# An antibody Fv against 5-carboxymethyl-2-hydroxymuconate delta-isomerase

A histidine on a surface loop is the landmark of this site on 5-carboxymethyl-2-hydroxymuconate delta-isomerase, an enzyme from Pseudomonadota. Around it lie acidic loop residues and a helical stretch bearing two glutamates. The binder is an antibody Fv with heavy (HC) and light (LC) chains, each numbered sequentially. Every structure and effect described here comes from computation, and none is measured.

Target sequence: MPNVIIEVSHDHLISQPDNLLARVNDTLWQSGNFKLQSDIKSRIYYPNHALVGLTDSGDEAFVMAHFYLMPGRDDATIQSLAQRIADAIKAHLQQFESEVPVGSLQICVNSTTLSANYVKQYVEFK

Starting design: VH: QVQLQQSGPELVKPGVSVKISCKASGYTFTRFYMYWVKQRPGQGLEWIGWINPKNGETKYNEKFKGKATLTADTSSSTASMQLSSLTSEDSAVYFCARLRLMFRLYWGQGTSVTVSS VL: DIVLTQSPASLAVSLGQRATISCRASESLQKGRYTVLNWYQQKPGQPPKLLIYRGSRLQSGIPARFSGSGSRTDFTLTINPVEADDVATYYCQQLDLKTSTFGSGTKLEIK

Predicted starting complex, target first:
């Protein structure tokens, strides 16, 4: 842990997706809250269907990041980390704005603290 | 809702210029690219170019460079196209079309330009 | 420059039958994860009306008797069954931020 799952409402909204993932992982690493860079994992998904509001205006989009981390941090720290993720996504979208023709876009970050039942294993291939 | 209201028909002589307007309402004008498309009588559709109203950036089909000039006025939410040095080949219906998500277009009603000697 | 070759140029179909219209692109219309191809219906004196986008997605409010298929360079619009209201000209379009290109059109008539 941590893991970030980024859902993007429309499959054309993210230019340079590897840069977005790198920016998200870097802002979490630079926070000083994690001991190993390789523990930070992120990915982008696109739903087959998405809707903002009551009708398909063709003008509204969202990015929903699901941020998962181990327990033990206070709420202020968790909120600061979530804000870092939101800011990284915003900065990325602003850097590539001319390639993203959208009327409005909401960036949402939800933080979930995992239970003690989380399991991680390493696999080594000889 | 979203509406693109284009200026009325133009009957003009060869060699002059004409300016066609497209007034947008029902959305934030600066957030969407505006495309322009030409259709000659009884013929197909041709892309002219687009403008980003936020910053004035344009891209033209090479065929229309020097013929068409795209502008946008954010204070009036109006995109415009000027056609220069008109010939009979410029007689057509001209559409503005706003870009939508998933690379779809919302079309204006069209403006007829007739160039006659 | 992308060229869209549309066939046939005109088509006469009996009511209740299937109409099939082809669009072939000079290069792949696959852009990363998606296809940049639209289909339009146009009646005289009207702007084009979007039927299909992304090669196969039905636009909201369009009857399910319209469908799009194909990939990369070869695309098909199918109307099944054909109704009287379908008399129109049909265009394919490639659309992205770099360019937009239209097919030459297919005129559909009822025989």
């Amino acid at each position: 842990m941590p893991n970030v799952i980024i859902e993007v409402s429309h499959d054309h909204l993210i230019s340079q997706p590897d840069n977005l993932l790198a920016r998200v992982n870097d802002t979490l690493w630079q926070s000083g809250n994690f001991k190993l860079q390789s523990d930070i994992k992120s990915r982008i998904y696109y739903p087959n269907h998405a809707l903002v509001g009551l009708t398909d205006s063709g003008d509204e989009a969202f990015v929903m990041a699901h941020f998962y981390l181990m327990p033990g941090r206070d709420d202020a720290t968790i909120q600061s980390l979530a804000q870092r993720i939101a800011d990284a996504i915003k900065a990325h979208l602003q850097q590539f704005e001319s390639e993203v023709p959208v009327g409005s876009l909401q960036i949402c970050v939800n933080s979930t603290t995992l239970s003690a039942n989380y399991v991680k294993q390493y696999v080594e291939f000889k | 809702q979203v509406q693109l209201q284009q200026s009325g028909p133009e009957l003009v002589k060869p060699g002059v210029s004409v300016k066609i307007s497209c007034k947008a309402s029902g959305y934030t004008f600066t957030r969407f690219y505006m495309y322009w498309v030409k259709q000659r009588p009884g013929q197909g559709l041709e892309w002219i170019g687009w403008i980003n109203p936020k910053n004035g950036e344009t891209k033209y089909n090479e065929k229309f460079k020097g013929k068409a000039t795209l502008t946008a006025d954010t204070s009036s939410s109006t995109a415009s196209m000027q056609l220069s040095s008109l010939t009979s080949e410029d007689s057509a219906v001209y559409f503005c079309a706003r870009l939508r998500l998933m690379f779809r277009l919302y079309w204006g009603q069209g403006t007829s330009v007739t160039v006659s000697s | 420059d992308i060229v869209l070759t549309q066939s046939p140029a005109s088509l006469a179909v009996s009511l209740g039958q299937r109409a099939t219209i082809s669009c072939r692109a000079s290069e792949s219309l696959q852009k990363g994860r998606y296809t940049v191809l639209n289909w339009y219906q146009q009646k005289p004196g009207q702007p084009p009306k979007l039927l299909i986008y992304r090669g196969s997605r039905l636009q909201s409010g369009i009857p399910a008797r319209f469908s799009g298929s194909g990939s990369r360079t070869d695309f098909t619009l199918t109307i099944n069954p054909v109704e009287a209201d379908d008399v129109a000209t049909y265009y394919c379009q490639q659309l992205d931020l770099k360019t937009s290109t239209f097919g030459s059109g297919t005129k559909l008539e009822i025989k």

Each design is compared with the parent, meaning the best design so far. Binder residues carry HC or LC, and residues without a chain label belong to the target.

## The heavy-chain loops

What's the predicted effect of HC p.Leu101Trp on binding to the target?

Result: Strongly negative. In the parent, HC Leu101 of CDR-H3 nestles among His10, His12, Gly58, Asp59, Glu60 and Val102, and its backbone hydrogen-bonds to that of Gly58. The tryptophan design has no reliable pose. An indole is probably too bulky for so enclosed a spot.

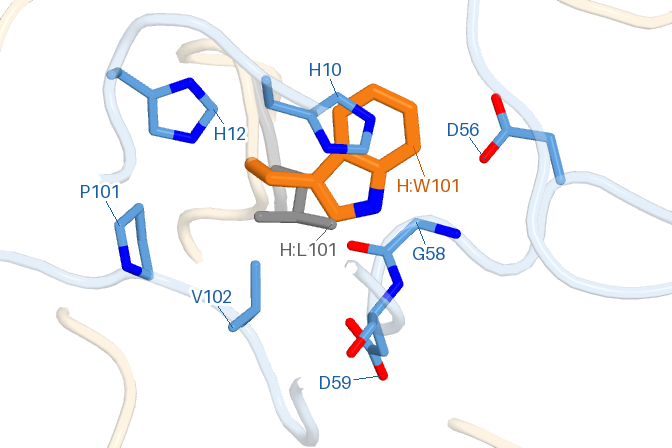
HC p.Leu101Trp near target His10, His12, Asp59 and Val102, with the old side chain gray, the new one orange and target residues blue. These views use one predicted model apiece and draw its polar contacts as dashes; the text counts only contacts that most of the models share.

With HC p.Tyr33Lys, is predicted binding tightened or loosened?

Result: Seemingly neither, so the parent stays. HC Tyr33 of CDR-H1 only grazes Ser98 and Pro101, and lysine finds no lasting partner. Elsewhere, LC Tyr34 gains a hydrogen bond to the Asp11 backbone and LC Leu97 meets Val100, while HC Arg31 stops packing against Gly103 and HC Lys54 loses its salt bridge to Glu97. These shifts may cancel out.

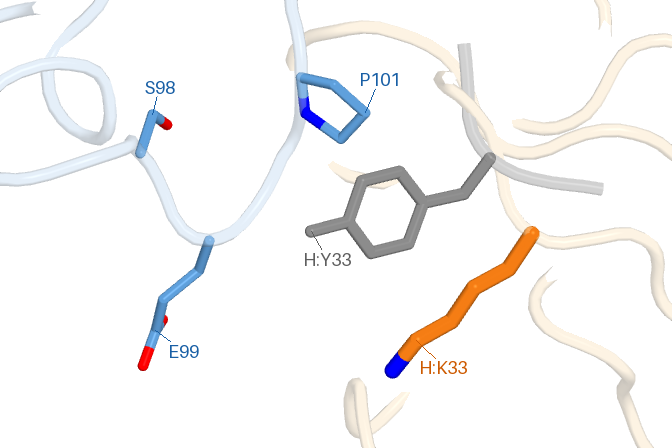
HC p.Tyr33Lys beside target Ser98, Glu99 and Pro101.

Can you tell me what HC p.Lys54Leu does to predicted affinity?

Result: Lowers it sharply. HC Lys54 of CDR-H2 forms a salt bridge with Glu97. Leucine cannot pair with a carboxylate, and the complex can no longer be modelled with confidence. This acidic helix seems to favor a positive neighbor.

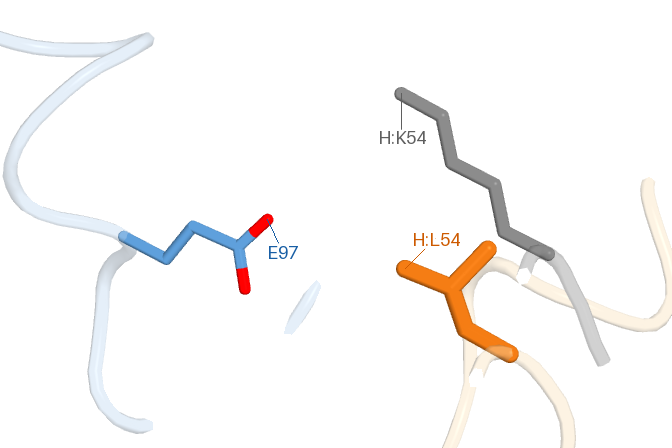
HC p.Lys54Leu beside target Glu97.

## CDR-H3 and the surrounding contacts

What's the expected effect of HC p.Thr28Asn/p.Met102Gly on binding?

Result: Negative. HC Thr28 has no regular contact with the target, whereas HC Met102 lies against His10 and His12 and hydrogen-bonds to His12 through its backbone. The new pose is uncertain. Glycine removes that packing and makes CDR-H3 more flexible, so it is the likelier cause, but neither edit is tested alone.

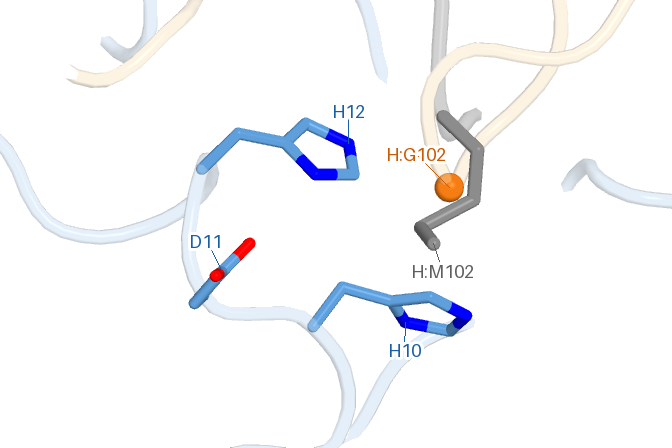
HC p.Met102Gly beside target His10, Asp11 and His12.

With LC p.Arg57Tyr, is modelled binding tightened or loosened?

Result: Loosened, by the look of it. LC Arg57 of CDR-L2 hydrogen-bonds to the Asn48 backbone, and the tyrosine design yields no dependable pose. A rigid aromatic ring may fit poorly at this polar spot, though the contacts cannot separate that from the loss of the bond.

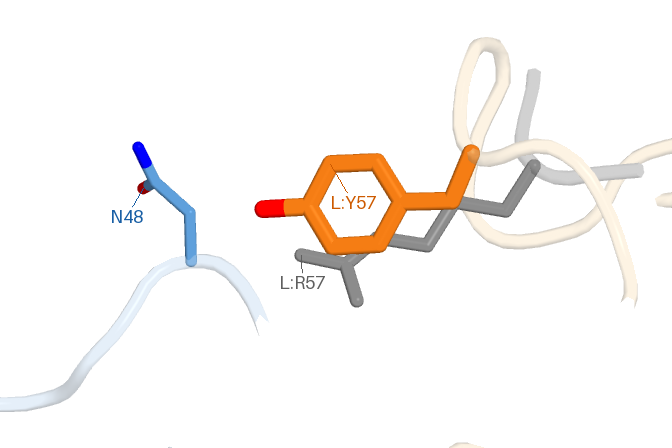
LC p.Arg57Tyr beside target Asn48.

What does HC p.Arg104Leu do to predicted affinity?

Result: Lowers it. HC Arg104 of CDR-H3 makes a salt bridge with Asp56. Leucine offers no charge in return, and the binder's placement becomes uncertain. Positive charge plausibly helps beside a loop that carries both Asp56 and Asp59.

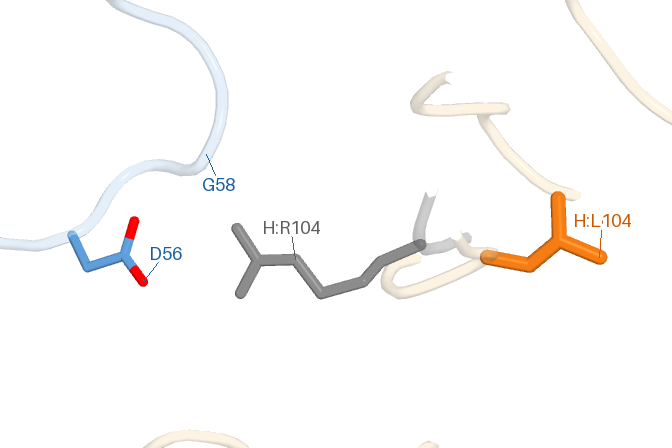
HC p.Arg104Leu, laid onto the parent's pose, near target Asp56 and Gly58.

What's the computed effect of HC p.Phe103Asn on binding?

Result: Negative. HC Phe103 rests against the rings of His12 and Pro101. With asparagine, no trustworthy pose emerges. A small polar amide is probably a poor substitute for a nonpolar surface against those rings.

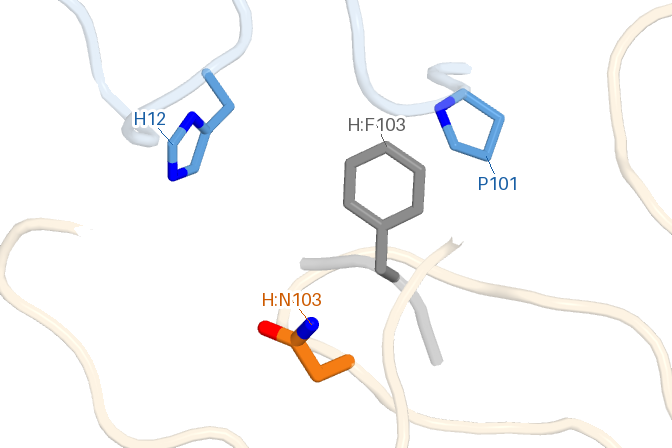
HC p.Phe103Asn beside target His12 and Pro101.

With HC p.Phe32Asp/LC p.Arg33Trp, is predicted binding tightened or loosened?

Result: Greatly loosened, by the look of it. HC Phe32 covers Asp59, Val102 and Gly103, while LC Arg33 leans on Tyr46. The edited design cannot be placed reliably. Aspartate would trade nonpolar packing for a negative charge near Asp59, and tryptophan might crowd Tyr46. Either or both could be responsible.

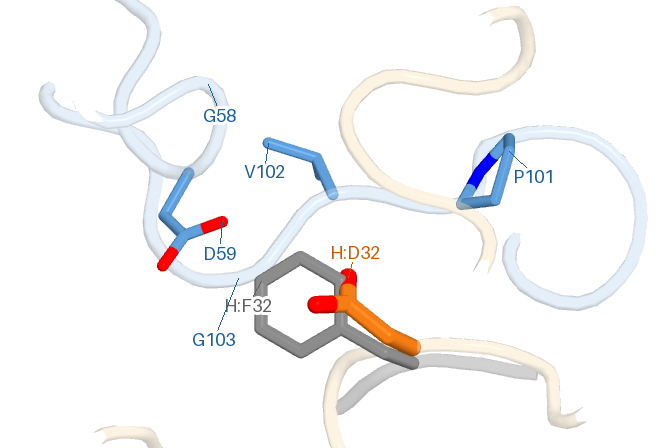
HC p.Phe32Asp, laid onto the parent's pose, near target Asp59, Val102 and Gly103.

Can you tell me what HC p.Arg104Ser does to expected affinity?

Result: Lowers it sharply. Serine is too short and lacks the charge to reproduce the salt bridge from HC Arg104 to Asp56, and the pose is again unclear. Both replacements remove the charge, but serine also gives up bulk that may support the loop, which could explain why it fares worse than leucine.

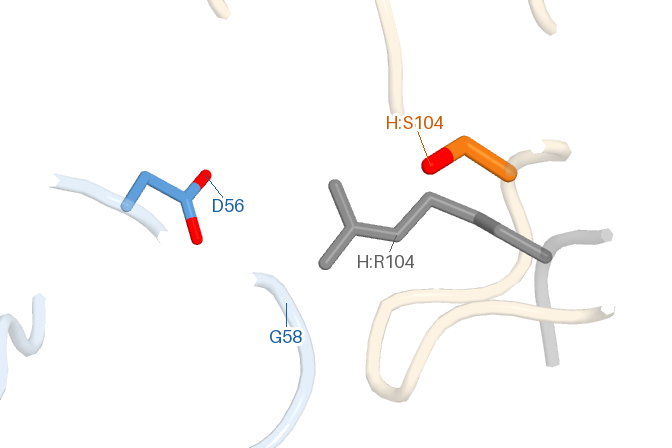
HC p.Arg104Ser near target Asp56 and Gly58.

## CDR-H1 and the histidine loop

What's the predicted effect of HC p.Tyr33Arg on binding?

Result: Positive, and this design becomes the parent. HC Tyr33 brushes Ser98 and Pro101, and arginine brushes only Ser98. Nearby, HC Arg31 gives up its packing against Gly103 and gains a hydrogen bond to the Val100 backbone. The direct contacts do little to explain the gain. Charge alone seems insufficient, since lysine brings no benefit, so arginine's reach or shape may matter.

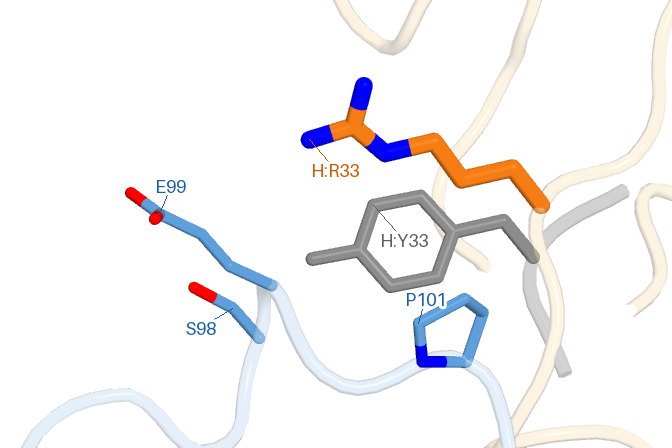
HC p.Tyr33Arg beside target Ser98, Glu99 and Pro101.

With HC p.Phe103Leu/LC p.Lys31Tyr, is modelled binding tightened or loosened?

Result: Loosened, by the look of it. In this parent HC Phe103 packs against His12, and leucine fails to hold that contact. LC position 31 has no consistent target partner as either lysine or tyrosine. HC Leu99 gains packing against Pro101, apparently too little to compensate.

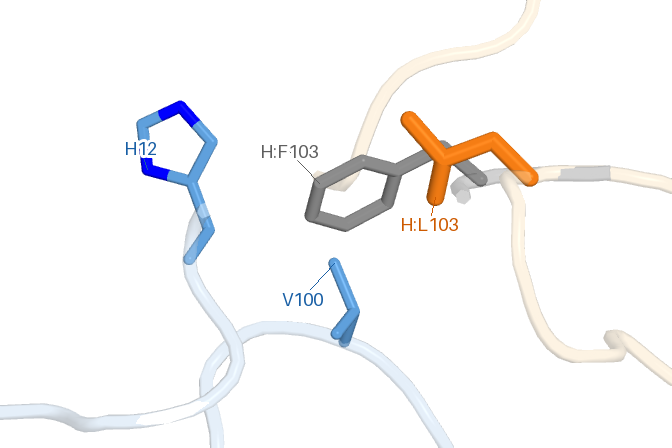
HC p.Phe103Leu near target His12 and Val100.

What does HC p.Phe103Leu alone do to predicted affinity?

Result: Lowers it. Where phenylalanine lies against His12, the smaller leucine only just reaches it. This edit is therefore enough to cause a loss without the light-chain edit, probably because it leaves the histidine less well covered in this parent.

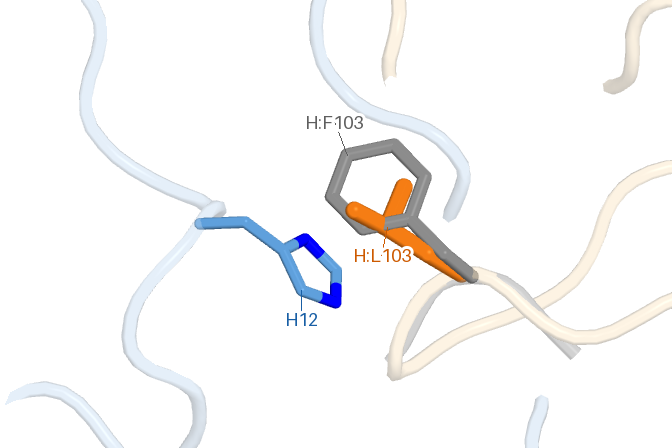
HC p.Phe103Leu beside target His12.

## The light chain at Asp11

What's the expected effect of LC p.Tyr34Glu on binding?

Result: Negative. LC Tyr34 of CDR-L1 lays its ring against Asp11 and His12. Glutamate gives up that packing and puts a negative charge close to Asp11, where repulsion is likely to add to the cost.

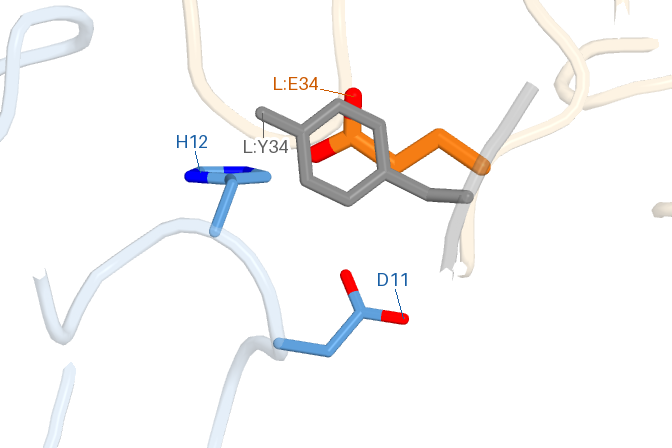
LC p.Tyr34Glu beside target Asp11 and His12.

With LC p.Arg54Lys, is predicted binding tightened or loosened?

Result: Loosened, by the look of it. LC Arg54 of CDR-L2 forms a salt bridge with Asp11, which lysine does not maintain despite its charge. HC Arg31 also loses its bond to Val100, HC Leu101 its packing against Val102, and HC Met102 its backbone bond to His12. New contacts from HC Leu99 to Pro101 and LC Arg57 to His49 do not make up for this. Arginine's longer reach and forked tip may help hold the whole interface in register.

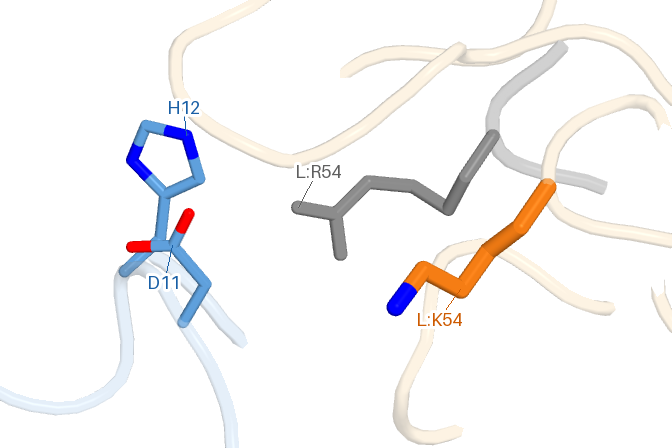
LC p.Arg54Lys beside target Asp11 and His12.

Can you tell me what LC p.Arg54Asn does to computed affinity?

Result: Lowers it sharply. Asparagine has neither the length nor the charge for the salt bridge to Asp11, and the design has no credible pose. The order of arginine, then lysine, then asparagine suggests that both charge and geometry count.

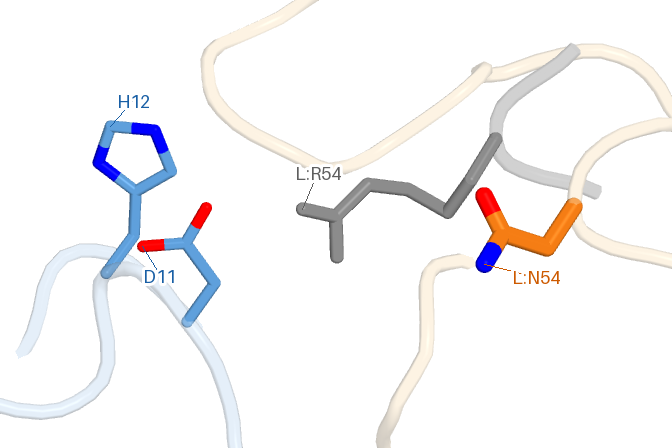
LC p.Arg54Asn beside target Asp11 and His12.

## The acidic helix and His12

What's the predicted effect of HC p.Asn52Phe/LC p.Arg57Asn on binding?

Result: Positive, and both edits pass into the new parent. HC Asn52 of CDR-H2 skims Ser98, whereas phenylalanine packs against Glu97 and Ser98. HC Arg33 now hydrogen-bonds to both the backbone and side chain of Ser98, and HC Lys54 gains packing against Glu97. LC Asn57 lets go of Asn48, and the salt bridges from HC Arg31 to Glu97 and HC Arg104 to Asp56 disappear, so none of these links looks indispensable. A closer fit to the helix may outweigh them, but neither edit can be credited alone.

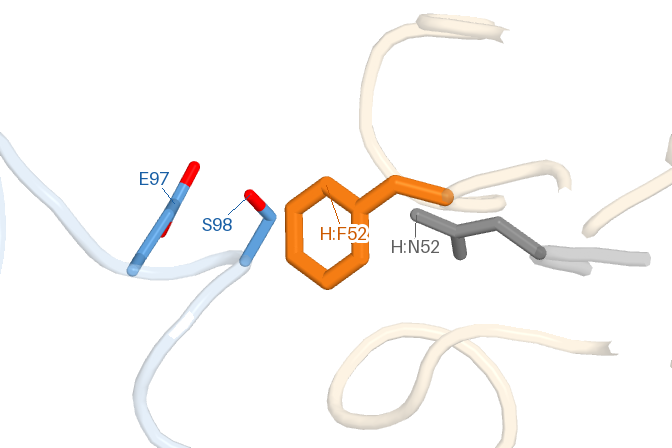
HC p.Asn52Phe beside target Glu97 and Ser98.

With HC p.Phe103Leu on this parent, is predicted binding tightened or loosened?

Result: Tightened, by the look of it, and the edit is kept. Leucine now packs against His12 just as phenylalanine does, which it fails to do in the previous parent. The intervening edits may seat CDR-H3 differently, although the contacts do not show why leucine comes out ahead.

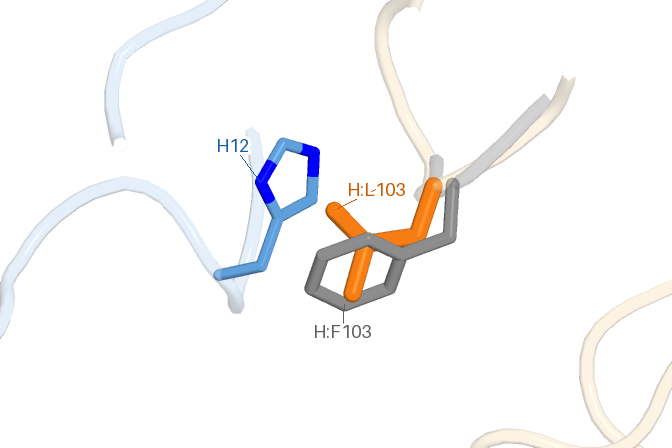
HC p.Phe103Leu beside target His12.

## The whole interface

The best design carries HC p.Tyr33Arg/p.Asn52Phe/p.Phe103Leu and LC p.Arg57Asn. It has a confidently modelled interface and is predicted to bind far better than the starting design.

Best design: VH: QVQLQQSGPELVKPGVSVKISCKASGYTFTRFRMYWVKQRPGQGLEWIGWIFPKNGETKYNEKFKGKATLTADTSSSTASMQLSSLTSEDSAVYFCARLRLMLRLYWGQGTSVTVSS VL: DIVLTQSPASLAVSLGQRATISCRASESLQKGRYTVLNWYQQKPGQPPKLLIYRGSNLQSGIPARFSGSGSRTDFTLTINPVEADDVATYYCQQLDLKTSTFGSGTKLEIK

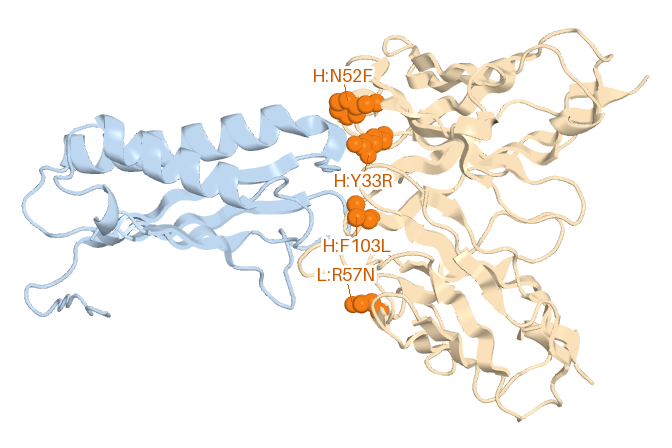
The final complex, with the target pale blue, the binder pale orange and side chains that differ from the start as orange spheres.

The predictions favor nonpolar side chains of matched size around His10 and His12. HC Leu101 and HC Met102 pack against His10, while HC Leu103 and LC Tyr34 cover His12. Either leucine or phenylalanine can serve at HC position 103, depending on the rest of the design. Alongside, HC Phe32 and HC Leu99 meet the loop around Pro101.

They also favor positive residues facing the acids: LC Arg54 at Asp11, where lysine is no substitute, HC Arg98 at Asp59, HC Lys54 at Glu97, and HC Arg33 and LC Lys98 at Glu99. HC Arg104 is worth keeping, even though its salt bridge does not persist. At the helix, the best model combines packing by HC Phe52 with hydrogen bonds from HC Arg33 and HC Glu57 to Ser98.

The predictions argue against tryptophan at HC position 101, asparagine at HC position 103, tyrosine at LC position 57, a negative charge beside Asp11, and uncharged replacements for HC Lys54, HC Arg104 or LC Arg54.